# Reading an antibody interface on a RelE/ParE toxin

The starting design is an antibody Fv, modelled with its heavy and light loops gathered around a helix of a bacterial type II toxin-antitoxin system toxin from the RelE/ParE family. Every structure and binding effect here is a computer prediction, never a measurement.

The target sequence is: MQWRVAETRKVEKQLRRLPKNIQLIYRGLCDDIEQGGPTPFGWDSRPLKGYEDHYRITLAKKYRVIIHVVSPSIIVVKVAHRKDVYR

The starting design is: VH: EVQLVESGGGLVQPGGSLRLSCAASGFTYDDYDSHWVRQAPGKGLEWVAYISSDGRYKSYADSVKGRFTISADTSKNTAYLQMNSLRAEDTAVYYCAREGEVSTDRENRYLAAHMEYWGQGTLVTVSS VL: DIQMTQSPSSLSASVGDRVTITCRASQSVYRFLAWYQQKPGKAPKLLIYSASTLHSGVPSRFSGSRSGTDFTLTISSLQPEDFATYYCQQIYDLERTFGQGTKVEIK

Folding the sequences together gives this model.
């Protein structure tokens, strides 16, 4: 099964505003998701409380990626600092 | 060619202040994230401060937090480290460093977190 | 803070030897680790980023690898110009902490 990560234009704008190391880590996460699916080995991935088929993945302690799994697609719905991720 | 030149180091008394400058050529600061790194005599490298290309994000080592401020002036293509309340343990050679470029396979953006270009350093001595 | 522990703190080796330097992160930094070389009186020089990718112009005798939170820099055949101190740095967190360094001395 080949997973594919997709990003909305809104998420692309969110990414460009983040520190460049976080953007680099995010691309590494996307690569690992495409290889191993929505809970890739070695990443801190948690189900998102109250949502079906959504996961929260931690980047660099304080940043979060929210994904929506629509097999075989992974839709990135948000990338932000943890204090902004629920806004 | 990319060049970074630090200046503003010198001898300062404890509790004093000093502003370091890092003049850049061959690139513009508004395109790259950048850092200050220091090295005490005979010791290892210590990361000090970070500023994102647009100035939106800044971060500091715990040892300097509240005392040091990183900034950049894109009109002068120069980064700064304002150092206040200096202590003897701040004695070090201070380097400015620019993050590198790595092309991603998804787009023509260049992303990197490693320090590809370094200045030659400026010495700060904090002594009575 | 993510602590980076290098070992050994120093080593001596002969020209032609295989040299291995290790770096352990106190928590996962994935592959986001860089290696630097520093010679006395000079600024550090980038060798490797993303744990195993050689920076442009770095001789192929240098290599990097990762196993979990353990990272290794290998010099396959030590040359006289490789006398230097080597640093790892995690590039995962905004606080880009360095290891303590490993001094390599040529016999």
């Amino acid at each position: 099964m080949q997973w594919r990560v997709a990003e909305t234009r809104k998420v692309e704008k969110q990414l460009r505003r983040l520190p460049k190391n976080i953007q680099l880590i995010y691309r590494g996460l996307c690569d690992d998701i495409e290889q191993g699916g929505p809970t890739p080995f070695g990443w801190d991935s948690r189900p998102l409380k109250g949502y079906e088929d959504h996961y929260r993945i931690t980047l660099a302690k304080k940043y979060r990626v929210i994904i929506h799994v629509v097999s075989p697609s992974i839709i990135v719905v948000k990338v932000a600092h943890r204090k902004d991720v629920y806004r | 060619e990319v060049q970074l030149v630090e200046s503003g180091g010198g001898l300062v008394q404890p509790g004093g202040s000093l502003r370091l400058s890092c003049a850049a050529s061959g690139f513009t600061y508004d395109d790259y994230d950048s850092h200050w790194v220091r090295q005490a005599p005979g010791k290892g490298l210590e990361w000090v401060a970070y500023i994102s290309s647009d100035g939106r994000y800044k971060s500091y080592a715990d040892s300097v937090k509240g005392r040091f401020t990183i900034s950049a002036d894109t009109s002068k293509n120069t980064a700064y480290l304002q150092m206040n309340s200096l202590r003897a343990e701040d004695t070090a050679v201070y380097y400015c460093a620019r993050e590198g470029e790595v092309s991603t396979d998804r787009e023509n953006r260049y992303l990197a977190a490693h320090m590809e270009y370094w200045g030659q350093g400026t010495l700060v001595t904090v002594s009575s | 803070d993510i602590q980076m522990t290098q070992s050994p703190s120093s080593l001596s080796a002969s020209v032609g030897d295989r040299v291995t330097i290790t770096c352990r992160a106190s928590q996962s930094v994935y592959r986001f680790l860089a290696w630097y070389q520093q010679k006395p009186g000079k600024a550090p020089k980038l060798l490797i980023y993303s744990a195993s990718t050689l920076h442009s112009g770095v001789p192929s005798r240098f290599s990097g690898s990762r196993s979990g939170t353990d990272f290794t820099l290998t010099i396959s055949s030590l040359q006289p110009e490789d006398f230097a101190t080597y640093y790892c740095q995690q590039i995962y967190d905004l606080e880009r902490t360095f290891g303590q360094g490993t001094k390599v001395e040529i016999k």

H: and L: mark the binder's heavy and light chains, and unprefixed residues belong to the target. Numbering runs sequentially along each chain.

The heavy chain lies against Pro19 and Lys20, and its CDR-H3 loop follows the helix past Leu24 toward Glu34. The light chain meets Asn21 and Ile25 and reaches loops bearing Trp43 and Lys61. Each design is compared with the parent sequence, the best so far.

## L: tyrosine 92 to glycine

So if I introduce L: tyrosine 92 to glycine, does predicted binding go down? No, it holds about steady.

In CDR-L3, L:Tyr92 rests on Ile25 and Ala60 and hydrogen-bonds to the Ala60 backbone, while its own backbone bonds to Asn21. Glycine only grazes Ile25 and Ala60. The neighbouring L:Ile91 gains a backbone bond to Asn21, which may compensate. We keep the tyrosine.

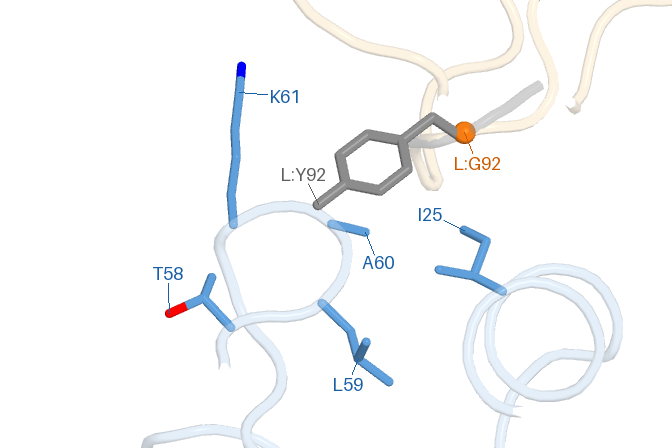
L: tyrosine 92 to glycine near Ile25, Ala60 and Lys61, with the old side chain gray, the new orange and target residues blue. These views use one predicted model apiece and draw its polar contacts as dashes; the discussion ignores those that don't recur across predictions.

## H: aspartate 33 to tyrosine, L: tyrosine 30 to tryptophan

Suppose I only have budget for improvements. Does H: aspartate 33 to tyrosine with L: tyrosine 30 to tryptophan qualify? It doesn't; predicted binding falls sharply.

H:Asp33 in CDR-H1 lies against Lys20 and bonds to its backbone. L:Tyr30 in CDR-L1 touches Trp43 and bonds to the Gly42 backbone. The variant cannot be placed reliably on the target. Either larger ring might crowd its site, but we cannot separate their effects. Both are discarded.

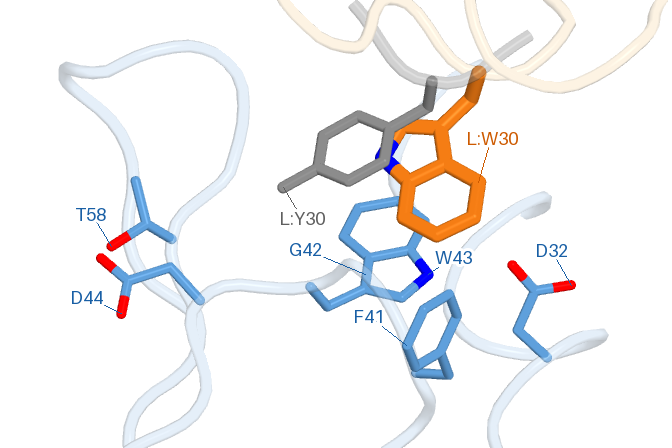
L: tyrosine 30 to tryptophan beside Gly42 and Trp43.

## H: arginine 109 to tyrosine

Should H: arginine 109 to tyrosine be avoided? No, it boosts predicted binding.

In CDR-H3, H:Arg109 hydrogen-bonds to Gln23 but sits close to Arg16 and Arg27, both positive like itself. Tyrosine instead lays a neutral ring against Arg27, plausibly relieving repulsion. Nearby, H:Val102 gains Lys20 and H:Tyr110 gains Leu24 and Gly28, while H:Glu107 loses its salt bridge to Arg27 and H:Leu111 leaves Gln23 and Leu24. This becomes the parent sequence.

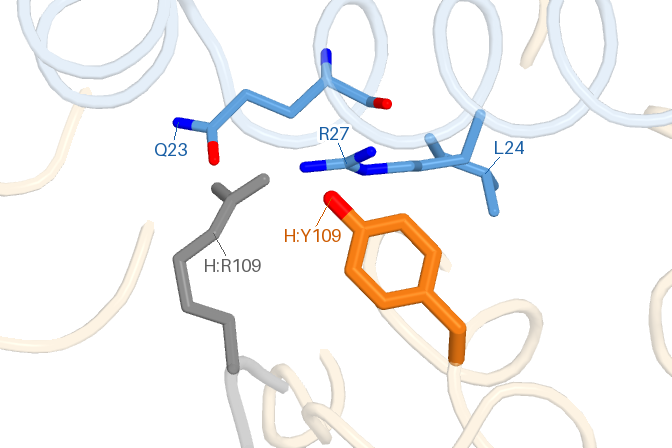
H: arginine 109 to tyrosine near Gln23, Leu24 and Arg27, with the old binder superimposed on the new pose.

## L: leucine 94 to phenylalanine

Does the L: leucine 94 to phenylalanine variant retain less predicted affinity than the parent sequence? Yes, far less.

L:Leu94 in CDR-L3 nestles against Pro19, just before the helix. With phenylalanine, no dependable binding arrangement emerges. Both side chains are hydrophobic, so shape is the likely problem: a broad, rigid ring may not fit where leucine does. Leucine stays.

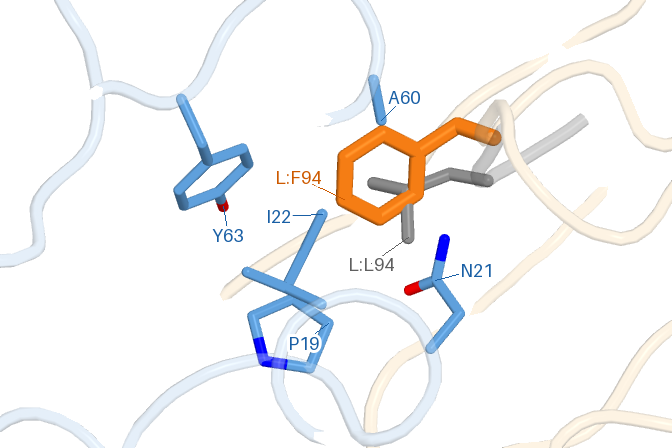
L: leucine 94 to phenylalanine near Pro19, Asn21 and Ile22.

## H: tyrosine 50 to phenylalanine

If H: tyrosine 50 to phenylalanine were the only difference from the parent sequence, would predicted binding remain the same? Yes, roughly.

This CDR-H2 position touches Pro19 with either residue. Aromatic rings sit well against proline, and the hydroxyl appears to add little. With nothing gained, tyrosine remains.

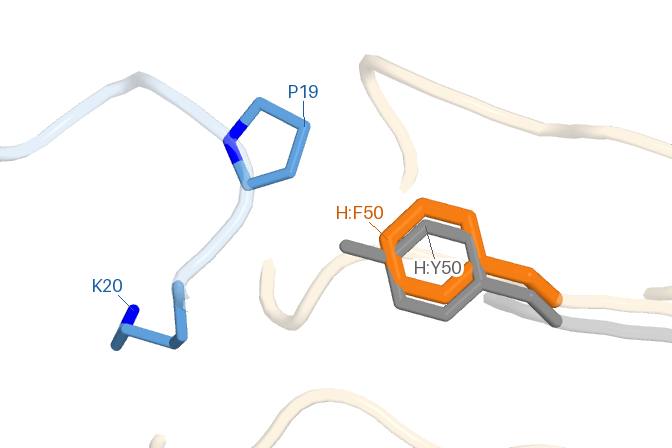
H: tyrosine 50 to phenylalanine beside Pro19 and Lys20.

## H: tyrosine 57 to leucine, L: tyrosine 92 to asparagine

If I introduce H: tyrosine 57 to leucine and L: tyrosine 92 to asparagine, does modelled binding go down? Yes, it drops.

In CDR-H2, H:Tyr57 covers Leu18 and Pro19, whereas leucine reaches only Pro19. L:Asn92 still touches Ala60 but gives up Ile25 and both hydrogen bonds. Also lost are the parent's H:Asp33 salt bridge to Lys20, the L:Tyr30 bond to Gly42 and L:Asp93 packing on Lys61. Since glycine was tolerated at L:92, losing that ring is probably not the whole explanation. Neither substitution is kept.

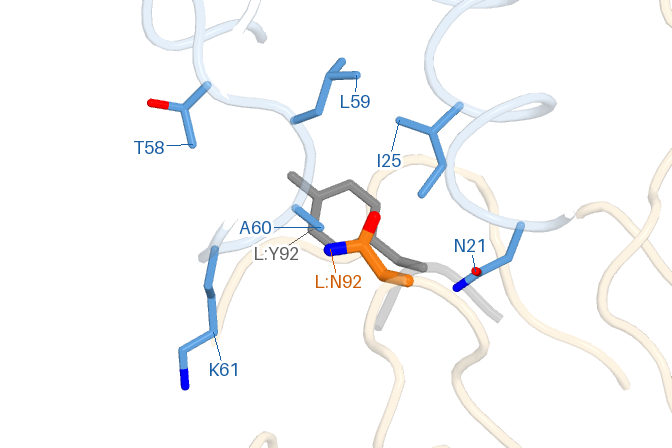
L: tyrosine 92 to asparagine near Asn21, Ile25 and Ala60.

## H: histidine 114 to tyrosine, L: isoleucine 91 to glutamine

With a budget only for gains, does H: histidine 114 to tyrosine plus L: isoleucine 91 to glutamine qualify? It doesn't; predicted binding goes down.

H:His114 in CDR-H3 brushes Leu24, and tyrosine finds no lasting contact. L:Gln91 preserves the backbone bond to Asn21. Elsewhere, H:Tyr110 loses Gly28 and its bond to Asp31, and L:Arg31 loses its bond to the Gly28 backbone. One or both substitutions may disturb the support for neighbouring loops, and we drop the pair.

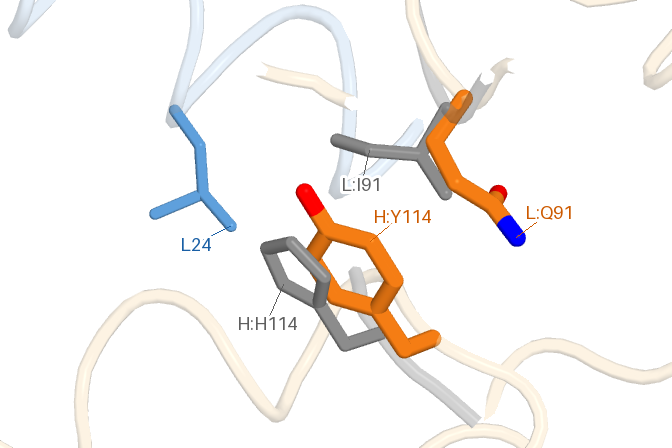
L: isoleucine 91 to glutamine and H: histidine 114 to tyrosine, with Leu24.

## H: aspartate 33 to proline, L: tyrosine 92 to leucine

Should we avoid H: aspartate 33 to proline with L: tyrosine 92 to leucine? Yes, predicted binding plunges.

The complex no longer settles into a credible pose. Proline cannot supply the aspartate's salt bridge or hydrogen bond to Lys20, and leucine has no hydroxyl to offer Ala60. Both designs replacing H:Asp33 fare very badly, which suggests it matters, though each carries a second change. The parent sequence stands.

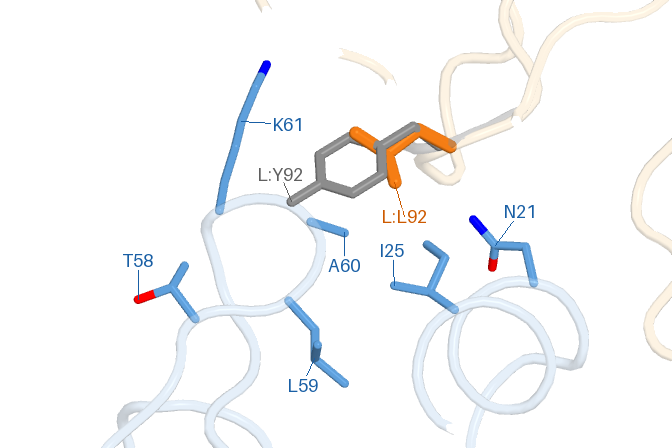
L: tyrosine 92 to leucine near Ile25 and Ala60, overlaid on the earlier design's pose.

## L: aspartate 93 to tryptophan, L: arginine 96 to leucine

Does combining L: aspartate 93 to tryptophan and L: arginine 96 to leucine leave less computed affinity? Yes, much less.

In CDR-L3, L:Asp93 forms a salt bridge with Lys61 and a backbone bond to Asn21, while L:Arg96 touches and hydrogen-bonds to Asn21. The variant has no trustworthy pose. Hydrophobic side chains probably serve these polar partners poorly, though the two effects are entangled. Neither goes forward.

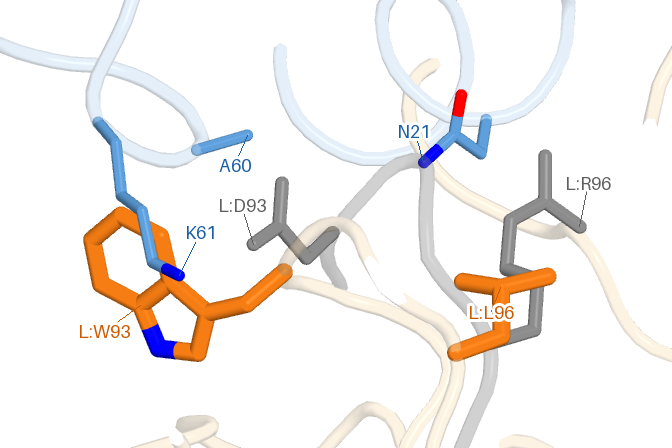
L: aspartate 93 to tryptophan and L: arginine 96 to leucine near Asn21 and Lys61, overlaid on the earlier design's pose.

## H: serine 53 to leucine, L: phenylalanine 32 to tyrosine

If only H: serine 53 to leucine and L: phenylalanine 32 to tyrosine differed, would predicted binding stay the same? No, it would decrease.

H:Ser53 in CDR-H2 hydrogen-bonds to Lys20, while leucine makes no stable contact. In CDR-L1, either ring at L:32 covers Leu24 and Ile25. H:Ala113 picks up Lys20, but H:Asp33 loses its salt bridge and H:Tyr110 leaves Gly28. Fewer polar partners for Lys20 is a plausible cause, although the added hydroxyl could contribute. Both are set aside.

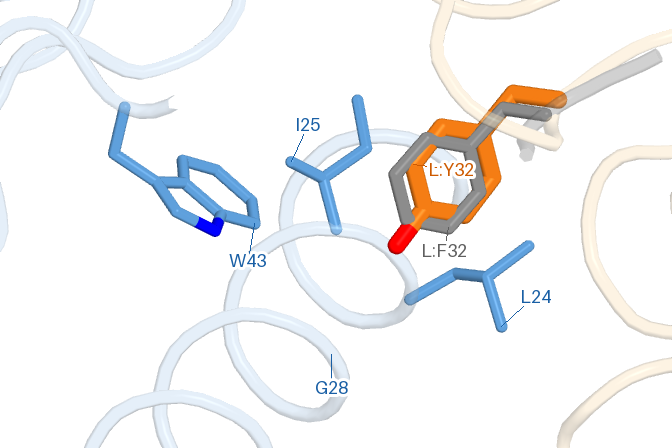
L: phenylalanine 32 to tyrosine near Leu24, Ile25 and Trp43.

## H: arginine 106 to tyrosine, L: arginine 96 to glycine

So if I introduce H: arginine 106 to tyrosine and L: arginine 96 to glycine, does predicted binding go down? Yes, steeply.

H:Arg106 in CDR-H3 pairs with Asp31 and Glu34, and L:Arg96 holds Asn21. Without both, the binder's placement becomes uncertain. Unlike the arginine at H:109, H:Arg106 has acidic partners, so the same swap plausibly costs something here, though the glycine could also be responsible. Both arginines stay.

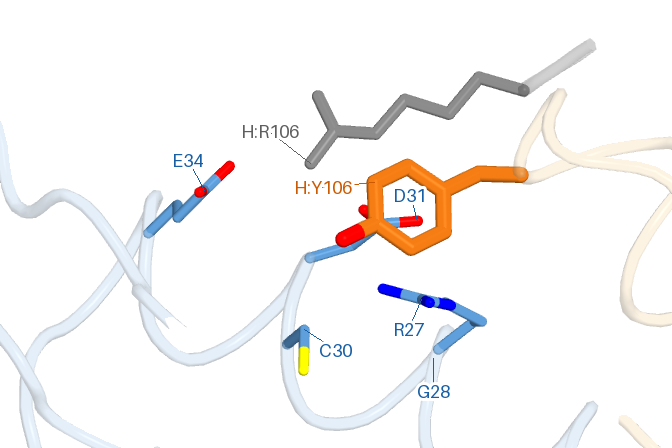
H: arginine 106 to tyrosine near Arg27, Asp31 and Glu34, overlaid on the earlier design's pose.

## H: tyrosine 50 to asparagine, H: arginine 56 to lysine

If I can afford only improvements, does H: tyrosine 50 to asparagine with H: arginine 56 to lysine qualify? No, expected binding declines.

Asparagine abandons Pro19. In the same loop, H:Arg56 sits near the like-charged Arg17, and lysine has no persistent contact. H:Glu99 gains Lys20 and H:Ala113 gains Lys20 and Leu24, but H:Ser53 loses its hydrogen bond. Given that phenylalanine was tolerated at H:50, the missing ring is a reasonable suspect. We keep neither.

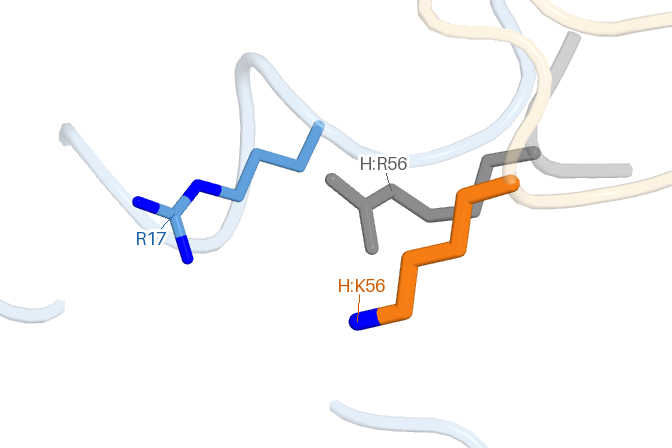
H: arginine 56 to lysine beside Arg17.

## H: tyrosine 57 to isoleucine, L: tyrosine 30 to leucine

Should H: tyrosine 57 to isoleucine with L: tyrosine 30 to leucine be avoided? No, the pair raises predicted binding.

H:Ile57 keeps Pro19 and releases Leu18. L:Leu30 still lies against Gly42 and Trp43, without the hydrogen bond. These contacts don't explain the gain, and neither substitution can claim it alone. Leucine at H:57 made the same contact in a weaker design, with a different partner substitution. Both changes enter the parent sequence.

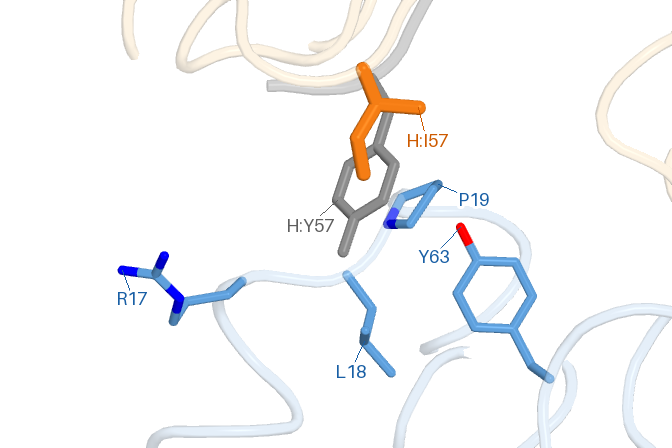
H: tyrosine 57 to isoleucine near Leu18 and Pro19.

## H: alanine 113 to tyrosine, L: aspartate 93 to phenylalanine

Does the variant with H: alanine 113 to tyrosine and L: aspartate 93 to phenylalanine retain less predicted affinity? Yes, far less.

H:Ala113 in CDR-H3 touches Asn21, and tyrosine extends to Leu24 too. L:Phe93 lies against Ala60 and Lys61 but lacks the salt bridge and the backbone bond to Asn21. H:Ser53 also lets go of Lys20. The extra nonpolar contact apparently cannot repay the lost polar bonds, or the rings crowd the site. Both are rejected.

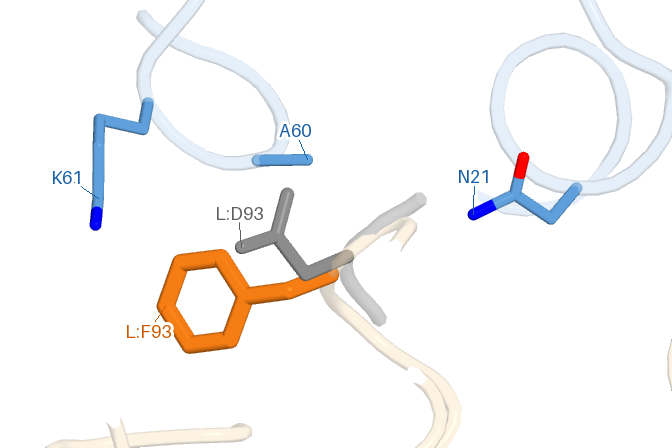
L: aspartate 93 to phenylalanine near Asn21, Ala60 and Lys61.

## L: isoleucine 91 to tryptophan

If L: isoleucine 91 to tryptophan were the only difference, would modelled binding remain the same? No, it would fall a long way.

The backbone bond to Asn21 survives. However, H:Tyr110 leaves Leu24, L:Arg31 loses its Gly28 bond, and H:Arg106 approaches the like-charged Arg27, while H:Ile57 gains Leu18. The design with glutamine here also lost that Gly28 bond, so isoleucine may help position the surrounding loops. It stays.

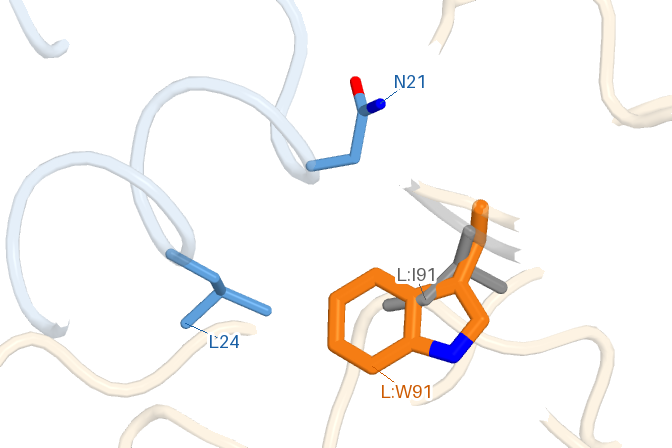
L: isoleucine 91 to tryptophan near Asn21 and Leu24.

## H: valine 102 to leucine, L: threonine 53 to serine

If I introduce H: valine 102 to leucine and L: threonine 53 to serine, does predicted binding go down? No, it goes up.

In CDR-H3, H:Val102 touches Lys20, and the longer leucine reaches Gln23 as well. H:Tyr109 adds Gln23 and Leu24, although H:Arg106 comes close to Arg27. Neither residue at L:53, in CDR-L2, has a sustained target contact. Fuller packing along the helix is the likely explanation, but the leucine is never tested alone. Both are kept.

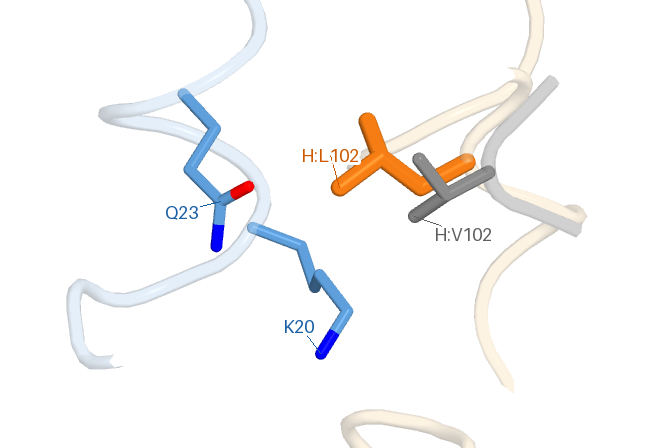
H: valine 102 to leucine beside Lys20 and Gln23.

## What this target wants from a binder

The best design carries H:Ile57, H:Leu102, H:Tyr109, L:Leu30 and L:Ser53. It is predicted to bind far better than the start, with a confidently modelled interface.

Its sequence is: VH: EVQLVESGGGLVQPGGSLRLSCAASGFTYDDYDSHWVRQAPGKGLEWVAYISSDGRIKSYADSVKGRFTISADTSKNTAYLQMNSLRAEDTAVYYCAREGELSTDRENYYLAAHMEYWGQGTLVTVSS VL: DIQMTQSPSSLSASVGDRVTITCRASQSVLRFLAWYQQKPGKAPKLLIYSASSLHSGVPSRFSGSRSGTDFTLTISSLQPEDFATYYCQQIYDLERTFGQGTKVEIK

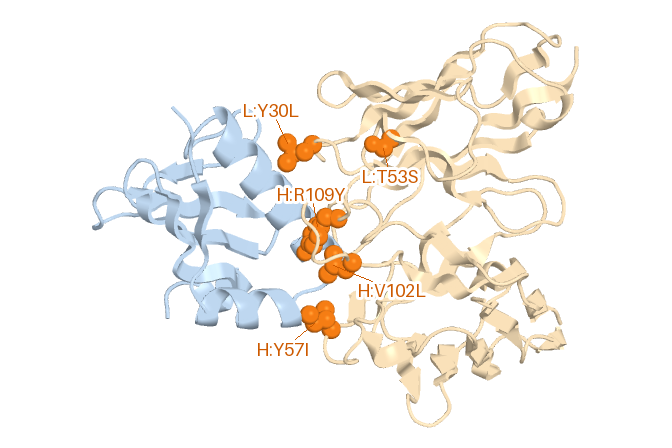
The final complex, with the target pale blue, the binder pale orange and side chains differing from the start as orange spheres.

The predictions favor keeping a set of polar partners: H:Asp33 and H:Ser53 for Lys20, L:Asp93 for Lys61, H:Arg106 for Asp31 and Glu34, and L:Arg31 for Asp32 and the Gly28 backbone. Asn21 is held by L:Arg96 and the backbone of L:91 to L:93. Much of this evidence comes from paired substitutions, so individual contributions remain uncertain.

Around those partners, they favor well-fitted nonpolar surfaces. Pro19 takes a ring at H:50 and aliphatic side chains at H:57 and L:94. The helix takes H:Leu102, L:Phe32 and a neutral ring at H:109, and Trp43 accepts L:Leu30.

They argue against arginine at H:109 amid the target's own arginines, against bulky rings at L:91 and L:94, and against trading salt bridges for hydrophobic bulk.